# Fitting a minibinder to a bacterial ACT domain

The target is an ACT domain-containing protein from bacteria.

Target sequence: MEHKFIMTAFGKDRPGIVAEIAGIIYENKCNLEDSNMGRLADEFSLILLLAGSGGDLQDKLSRDCKRLEREKDISVFIRPLDYSRPDTKNGNNIHTIEVEGIDQTGIVYKVAKLLAVLKINIETLTSKKKFSPNSGTAMYAMEITAKVTDMTSMVDLDEKLEQLANELNVDITLK

Starting binder, 68 residues: NKTAEEVLEEILREMGESPLLQLVARKYYQMQRRIGLSDEEMVEFLEDFREHLRPVQAAEEAAAAAHH

Computed backbone of the complex, before any changes:
């Protein structure tokens, strides 16, 4: 039977903290169904919806979360949902990457290669070339939806998309 | 009987000088709304969150006193 949890982590931001949290999720074989991450100055907040199996899952997650709290001086709170819910994986794990900027060779390839390196499956990809009404400059817009179920991949994706946006001088938004 | 919104407002007042804790409380509330919890369930989740925060707040007060 599948069990669901809401996990909240927050505190001082430091390199690798999200990877540590994602490690707990991975080691317990949980699926990340939804996530929200935010930063406020030098602090972070992370709210996750997790799903997993096994009668001892709650105890394992609780022990790992308490260890992380003590070792990293952050707060981690996890709460089981008290009943089964329908699996909504398609809606909760789907993230949108929007790319917009001056049309140039290789945009689709470079974004798709990044996703492949991170082992992220593309669900949909649409793109169009359009022209600025004021200047006639060729503009490019692309929307990718992708299923991201691993928090480590989400952190890596966001950081690498920012690097790629700077390299290509385009706007990339991850939603 | 309090609504989930009323419980959230109480928590936000209690977290008054901690912008991080206010942010976390709001995001926790928003996730609960997004996944479709009932108002009754949300009150339970928010009160559990409030209870979790009591030791965190007490530890911050003790740490501040120890730095003096």
């Amino acid at each position: 039977m599948e069990h669901k949890f809401i996990m909240t982590a927050f505190g001082k931001d430091r390199p690798g903290i999200v990877a540590e949290i994602a490690g707990i999720i991975y080691e317990n074989k949980c699926n990340l169904e939804d996530s929200n991450m935010g930063r406020l100055a030098d602090e972070f907040s992370l709210i996750l919806l997790l799903a997993g199996s096994g009668g001892d899952l709650q105890d394992k997650l609780s022990r790992d979360c308490k260890r992380l709290e003590r070792e990293k001086d952050i707060s981690v709170f996890i709460r089981p949902l008290d009943y089964s819910r329908p699996d909504t994986k398609n809606g909760n794990n789907i993230h949108t990457i929007e790319v917009e900027g001056i049309d140039q060779t290789g945009i689709v390839y470079k974004v798709a290669k990044l996703l492949a390196v991170l082992k992220i499956n593309i669900e949909t990809l649409t793109s169009k070339k359009k022209f600025s009404p004021n200047s006639g400059t060729a503009m490019y817009a692309m929307e990718i939806t992708a299923k991201v179920t691993d928090m480590t991949s989400m952190v890596d994706l966001d950081e690498k998309l920012e690097q790629l946006a700077n390299e290509l001088n385009v706007d990339i938004t991850l939603k | 009987n309090k609504t989930a919104e009323e419980v959230l407002e109480e928590i936000l007042r209690e977290m008054g000088e901690s912008p991080l804790l206010q942010l976390v409380a709001r995001k926790y509330y928003q996730m609960q709304r997004r996944i479709g919890l009932s108002d009754e369930e949300m009150v339970e989740f928010l009160e559990d969150f409030r209870e979790h925060l009591r030791p965190v707040q007490a530890a911050e007060e003790a740490a501040a006193a120890a730095h003096h």

The binder lays helices 2 and 3 across the target's strands. Binder L20, L21, V24 and L53 surround target F10, while Y28, F49 and H52 meet target F77. Binder K27 hydrogen-bonds to target N36, and binder R34 and D48 form salt bridges with target D34 and R79, respectively.

All complexes here are models, and the binding outcomes are predictions drawn from them rather than measurements. Each step mutates the working design, the best binder so far.

## Helix 3 and target R79

What would you expect from F to E at position 45 with D to R at 48? Expect weaker binding, with no reliable pose. Binder F45 rests against target I6, R79 and L81, and D48 pairs with R79. Burying a charge and facing arginine with arginine could each be costly. Neither mutation is kept.

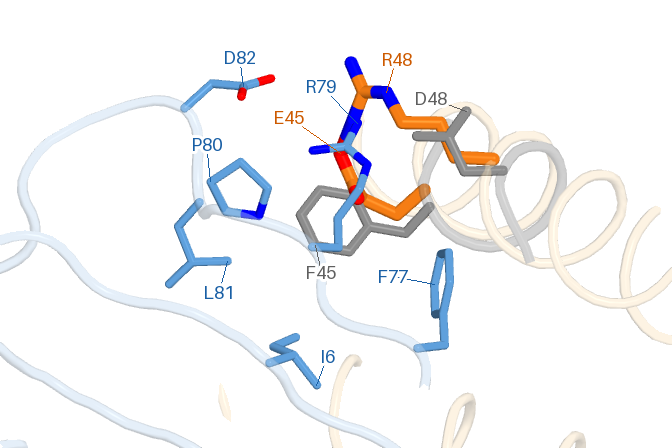
F to E at 45 and D to R at 48, overlaid on the earlier pose near target I6, R79 and L81, with old side chains gray, new ones orange and target residues blue. Here and below, any dashes link polar atoms that lie close in one sampled model; the text counts only contacts that most of the models share.

## Along helix 2

Will the target be bound less tightly after L to M at position 20 and L to N at 23? Yes, less tightly, by prediction, and the pose is uncertain. Binder L20 contacts target F10, G11 and E43, while L23 grazes target L40 and S45. Methionine may fit differently, or asparagine may be too polar. Both leucines stay.

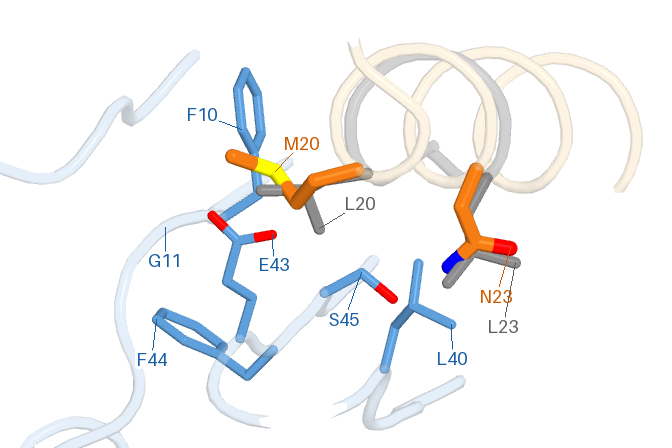
L to M at 20 and L to N at 23, overlaid on the earlier pose near target F10, L40 and S45.

What happens to binding if we go with K to G at position 27? Predicted binding improves greatly. The lysine's hydrogen bond to target N36 disappears, and glycine only brushes N36 and I47. Yet binder L23 now settles against target G38 and S45, and binder M31 reaches target I6. Removing the long side chain probably lets the helix sit more snugly, which outweighs a hydrogen bond. G27 joins the working design.

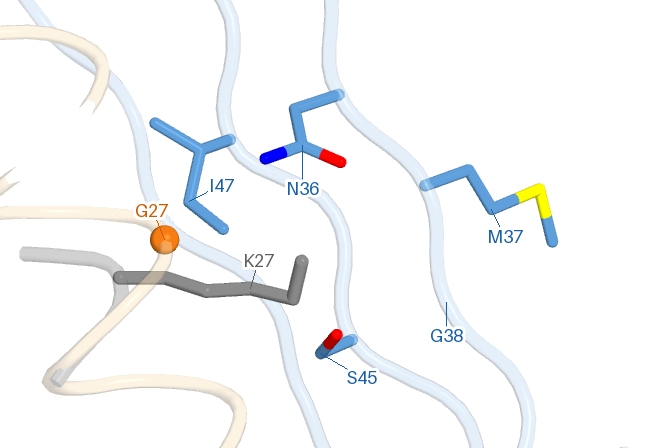
K to G at 27, beside target N36, G38 and I47.

## Around target F10 and F77

What's the verdict on P to Y at position 19, V to K at 24, E to Q at 41 and H to K at 52? Unfavourable, with far weaker predicted binding and no settled pose. In the working design, P19 touches target L40, V24 target F10 and S45, and H52 target F77, while E41 pairs with target R85. Lysines crowding the aromatic patch are plausible culprits, but the effects cannot be separated. The set is dropped.

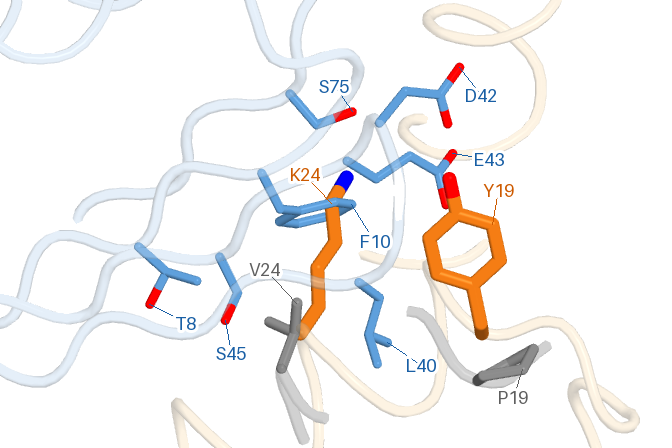
V to K at 24 and P to Y at 19, overlaid on the earlier pose near target F10, L40 and S45.

Is it worth trying E to Q at position 44 with E to L at 60? Probably not; binding is predicted to fall sharply. Both lie in helix 3, where E44 only skims target R79 and E60 has no lasting target contact. These contacts do not explain the loss, and neither mutation is kept.

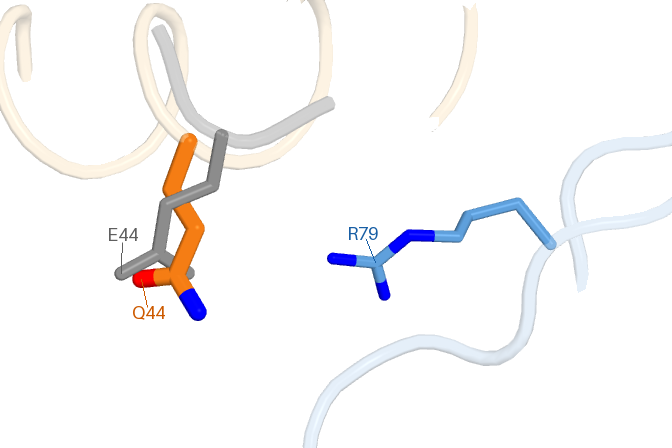
E to Q at 44, overlaid on the earlier pose near target R79.

What would you expect from L to Q at position 21? Expect much weaker binding, with no dependable pose. This helix 2 leucine lies against target F10. Glutamine is similar in size but polar, so the loss suggests that the ring needs a hydrophobic neighbour here. L21 stays.

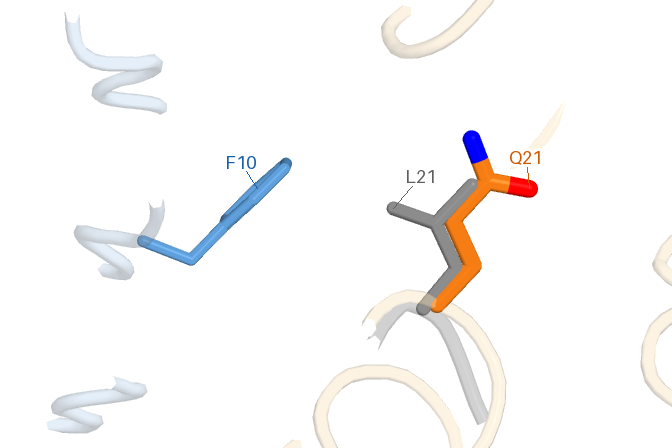
L to Q at 21, overlaid on the earlier pose beside target F10.

Will the target be bound less tightly after E to D at position 44 and H to F at 52? No, more tightly, the model predicts. Binder H52 contacts target F77, whereas F52 spans target F10, S75, V76 and F77. D44 still just skims target R79. Binder E41 loses its bridge to target R85, and binder L53 loosens from target F10. A nonpolar ring linking both target phenylalanines is the likelier benefit, though it is not tested alone. Both mutations carry forward.

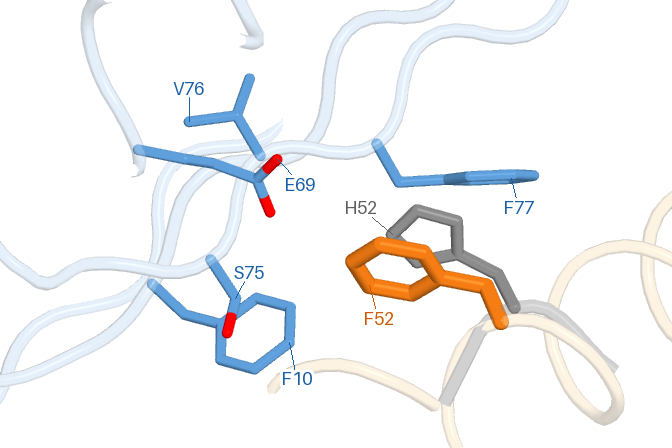
H to F at 52, among target F10, S75, V76 and F77.

## The salt bridges

What happens if we go with R to I at position 34 and D to N at 48? Predicted binding gets far weaker, and the pose becomes unreliable. Binder R34 in helix 2 pairs with target D34, and binder D48 in helix 3 with target R79. Neither replacement is charged, so both bridges are presumably lost. The working design stands.

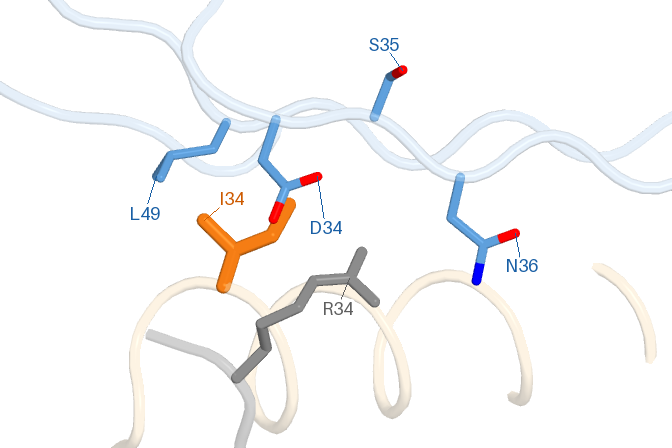
R to I at 34, overlaid on the earlier pose near target D34, S35 and N36.

What's the verdict on R to L at position 34, D to L at 44, D to E at 48 and F to N at 49? Strongly unfavourable in the model, with no clear pose. Leucine cannot pair with target D34, and asparagine is a poor substitute for the ring against target F77. Near target R79, position 44 loses its charge while 48 keeps it on a longer arm. The blame cannot be divided, and all are discarded.

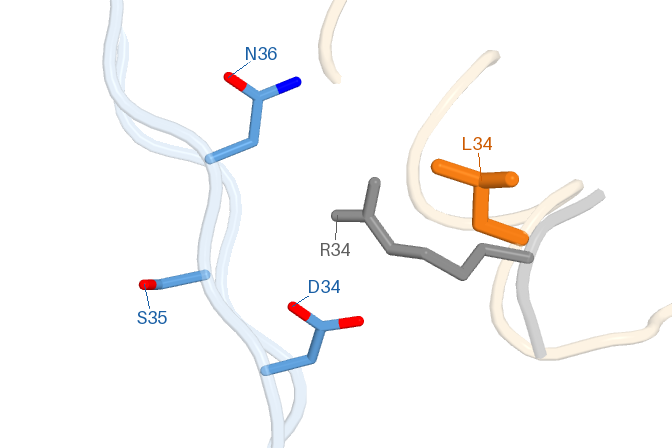
R to L at 34, overlaid on the earlier pose near target D34, S35 and N36.

## The centre of the sheet

Is F to L at position 49 worth it? Not for binding; little change is expected. Leucine still meets target F77, suggesting that a ring is optional here. Binder Y28 loses contact with target F77, but binder L53 and V56 engage target F10, and binder Q30 hydrogen-bonds to target N36. The working design keeps F49.

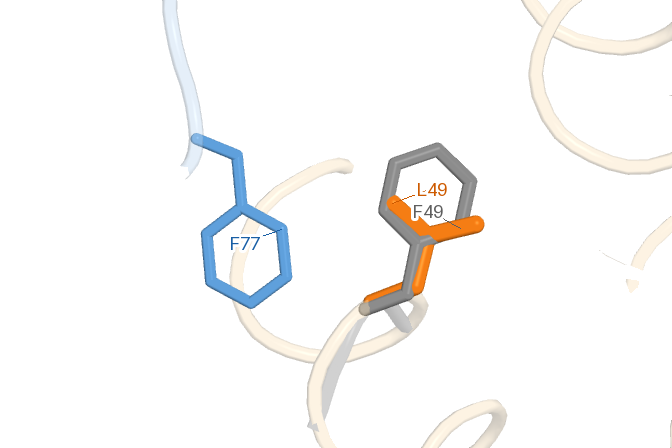
F to L at 49 beside target F77, with the old binder overlaid on the new pose.

What would you expect from Y to L at position 28, G to V at 36, D to K at 44 and V to L at 56? Expect far weaker binding and an uncertain pose. Binder Y28 spans target I6 and F77, which leucine may be too short to do. K44 brings like charge near target R79, V36 may strain the binder's loop, and L56 adds bulk where valine grazes target F10 and S75. Any could contribute, and none is kept.

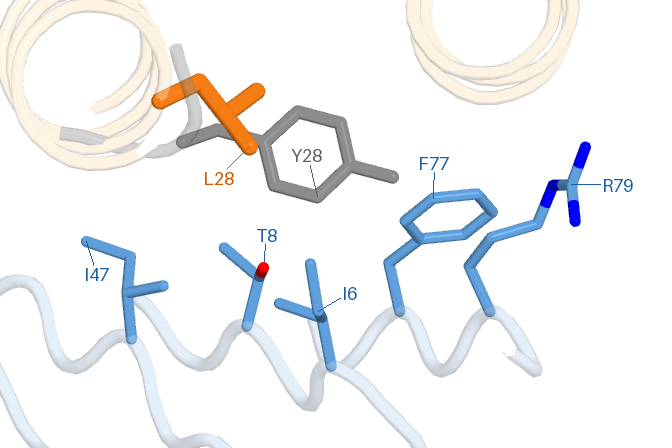
Y to L at 28, overlaid on the earlier pose near target I6 and F77.

Will the target be bound less tightly after L to V at position 21, Y to V at 28, F to V at 49 and L to Q at 53? Yes, far less tightly, by prediction, with no trustworthy pose. Three valines shrink the side chains covering target F10, I6 and F77, and glutamine adds polarity at the edge of F10. Together they probably hollow out the hydrophobic interface. The set is dropped.

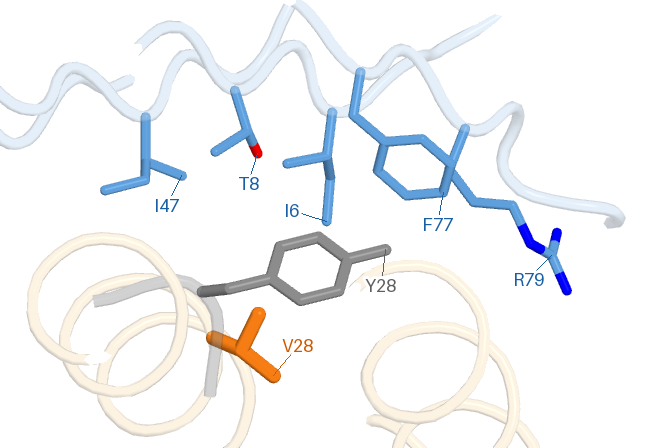
Y to V at 28, overlaid on the earlier pose near target I6 and F77.

## The margins of the interface

What happens if we go with L to M at position 23, S to T at 38 and Q to L at 57? Predicted binding improves. Binder L23 touches target G38 and S45, while the longer M23 lies along target G38, R39, L40 and F44. Positions 38 and 57 make no steady target contact, so methionine's reach is the likeliest, though unproven, cause. Binder Q30 hydrogen-bonds to target N36 and binder F49 adds target T8 and F10, while Y28 and D48 pack less against target F77 and R79, respectively. All three mutations carry forward.

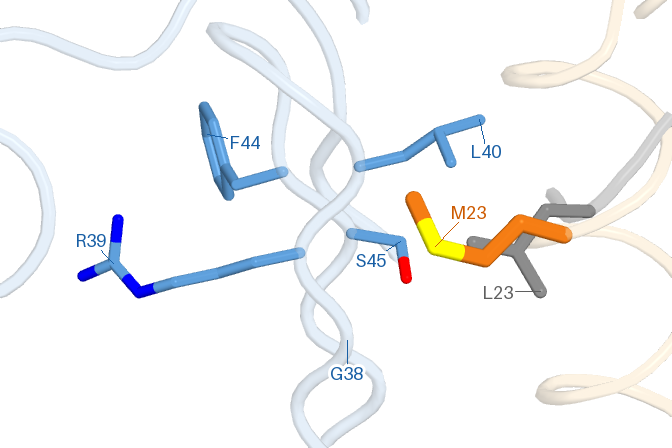
L to M at 23, along target G38, R39, L40 and F44.

What's the verdict on G to R at position 16, Q to I at 32, E to N at 47 and F to L at 49? Favourable: predicted binding improves. Binder positions 16 and 47 stay clear of the target, and 32 still just brushes target I6. Binder L49 keeps target F77 but gives up T8 and F10. Binder M31 gains target L48 and binder V56 gains target F10, while binder P19, V24 and I35 shed contacts. Leucine at 49 was neutral alone earlier, and the contacts offer no clear cause. All four enter the working design.

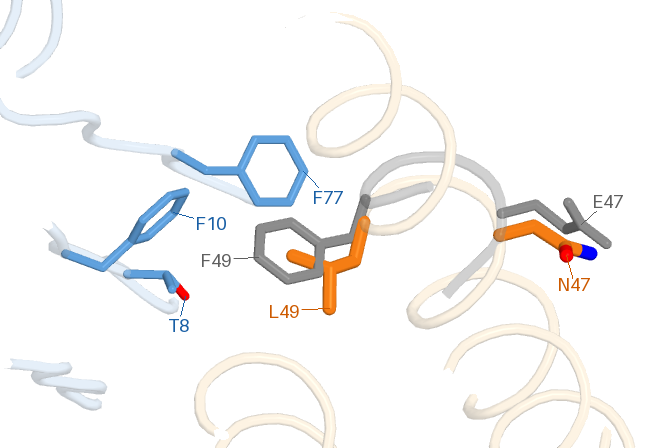
F to L at 49 and E to N at 47, with target T8, F10 and F77.

## Helix 2 and target D34

Is R to I at position 34 worth trying on its own? Probably not; binding is predicted to fall steeply, with no reliable pose. Isoleucine cannot form the salt bridge to target D34. This isolated mutation suggests that the bridge matters, consistent with both earlier losses involving this arginine. R34 stays.

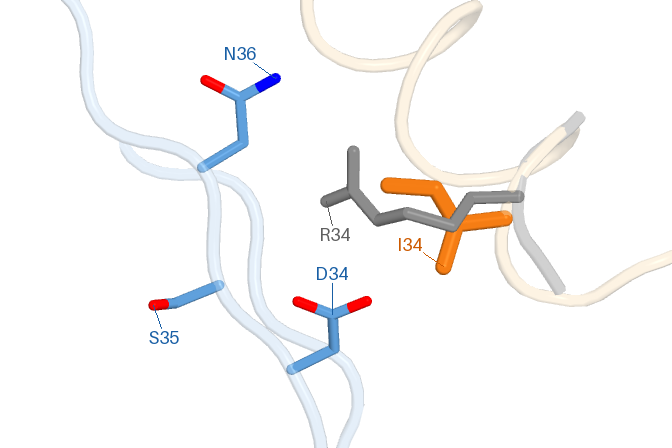
R to I at 34, overlaid on the earlier pose near target D34, S35 and N36.

## What this target wants

The best design overall is predicted to bind far better than the start, with a confidently modelled interface.

Final binder: NKTAEEVLEEILREMRESPLLQMVARGYYQMIRRIGLTDEEMVDFLNDLREFLRPVLAAEEAAAAAHH

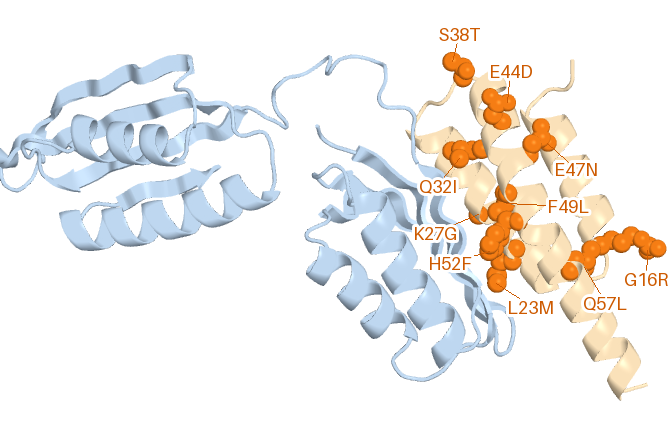
The final complex, with the target pale blue, the binder pale orange and side chains that differ from the start as orange spheres.

The predictions favour broad hydrophobic cover. Binder L20, L21, V24, L53 and V56 surround target F10, and F52 links it to target F77. Binder Y28 and either L or F at 49 also cover F77, while binder M31 and F45 meet target I6.

Along helix 2, the models favour glycine over lysine at 27, and apparently the longer methionine at 23. They favour arginine at 34 opposite target D34. Aspartate at 48 opposite target R79 also looks worth keeping, though it is never changed alone.

The clearest things to avoid are a polar residue at 21 and loss of the charge at 34. Combined mutations also argue, less directly, against shrinking Y28, adding charges to the hydrophobic face, or placing positive residues beside target R79.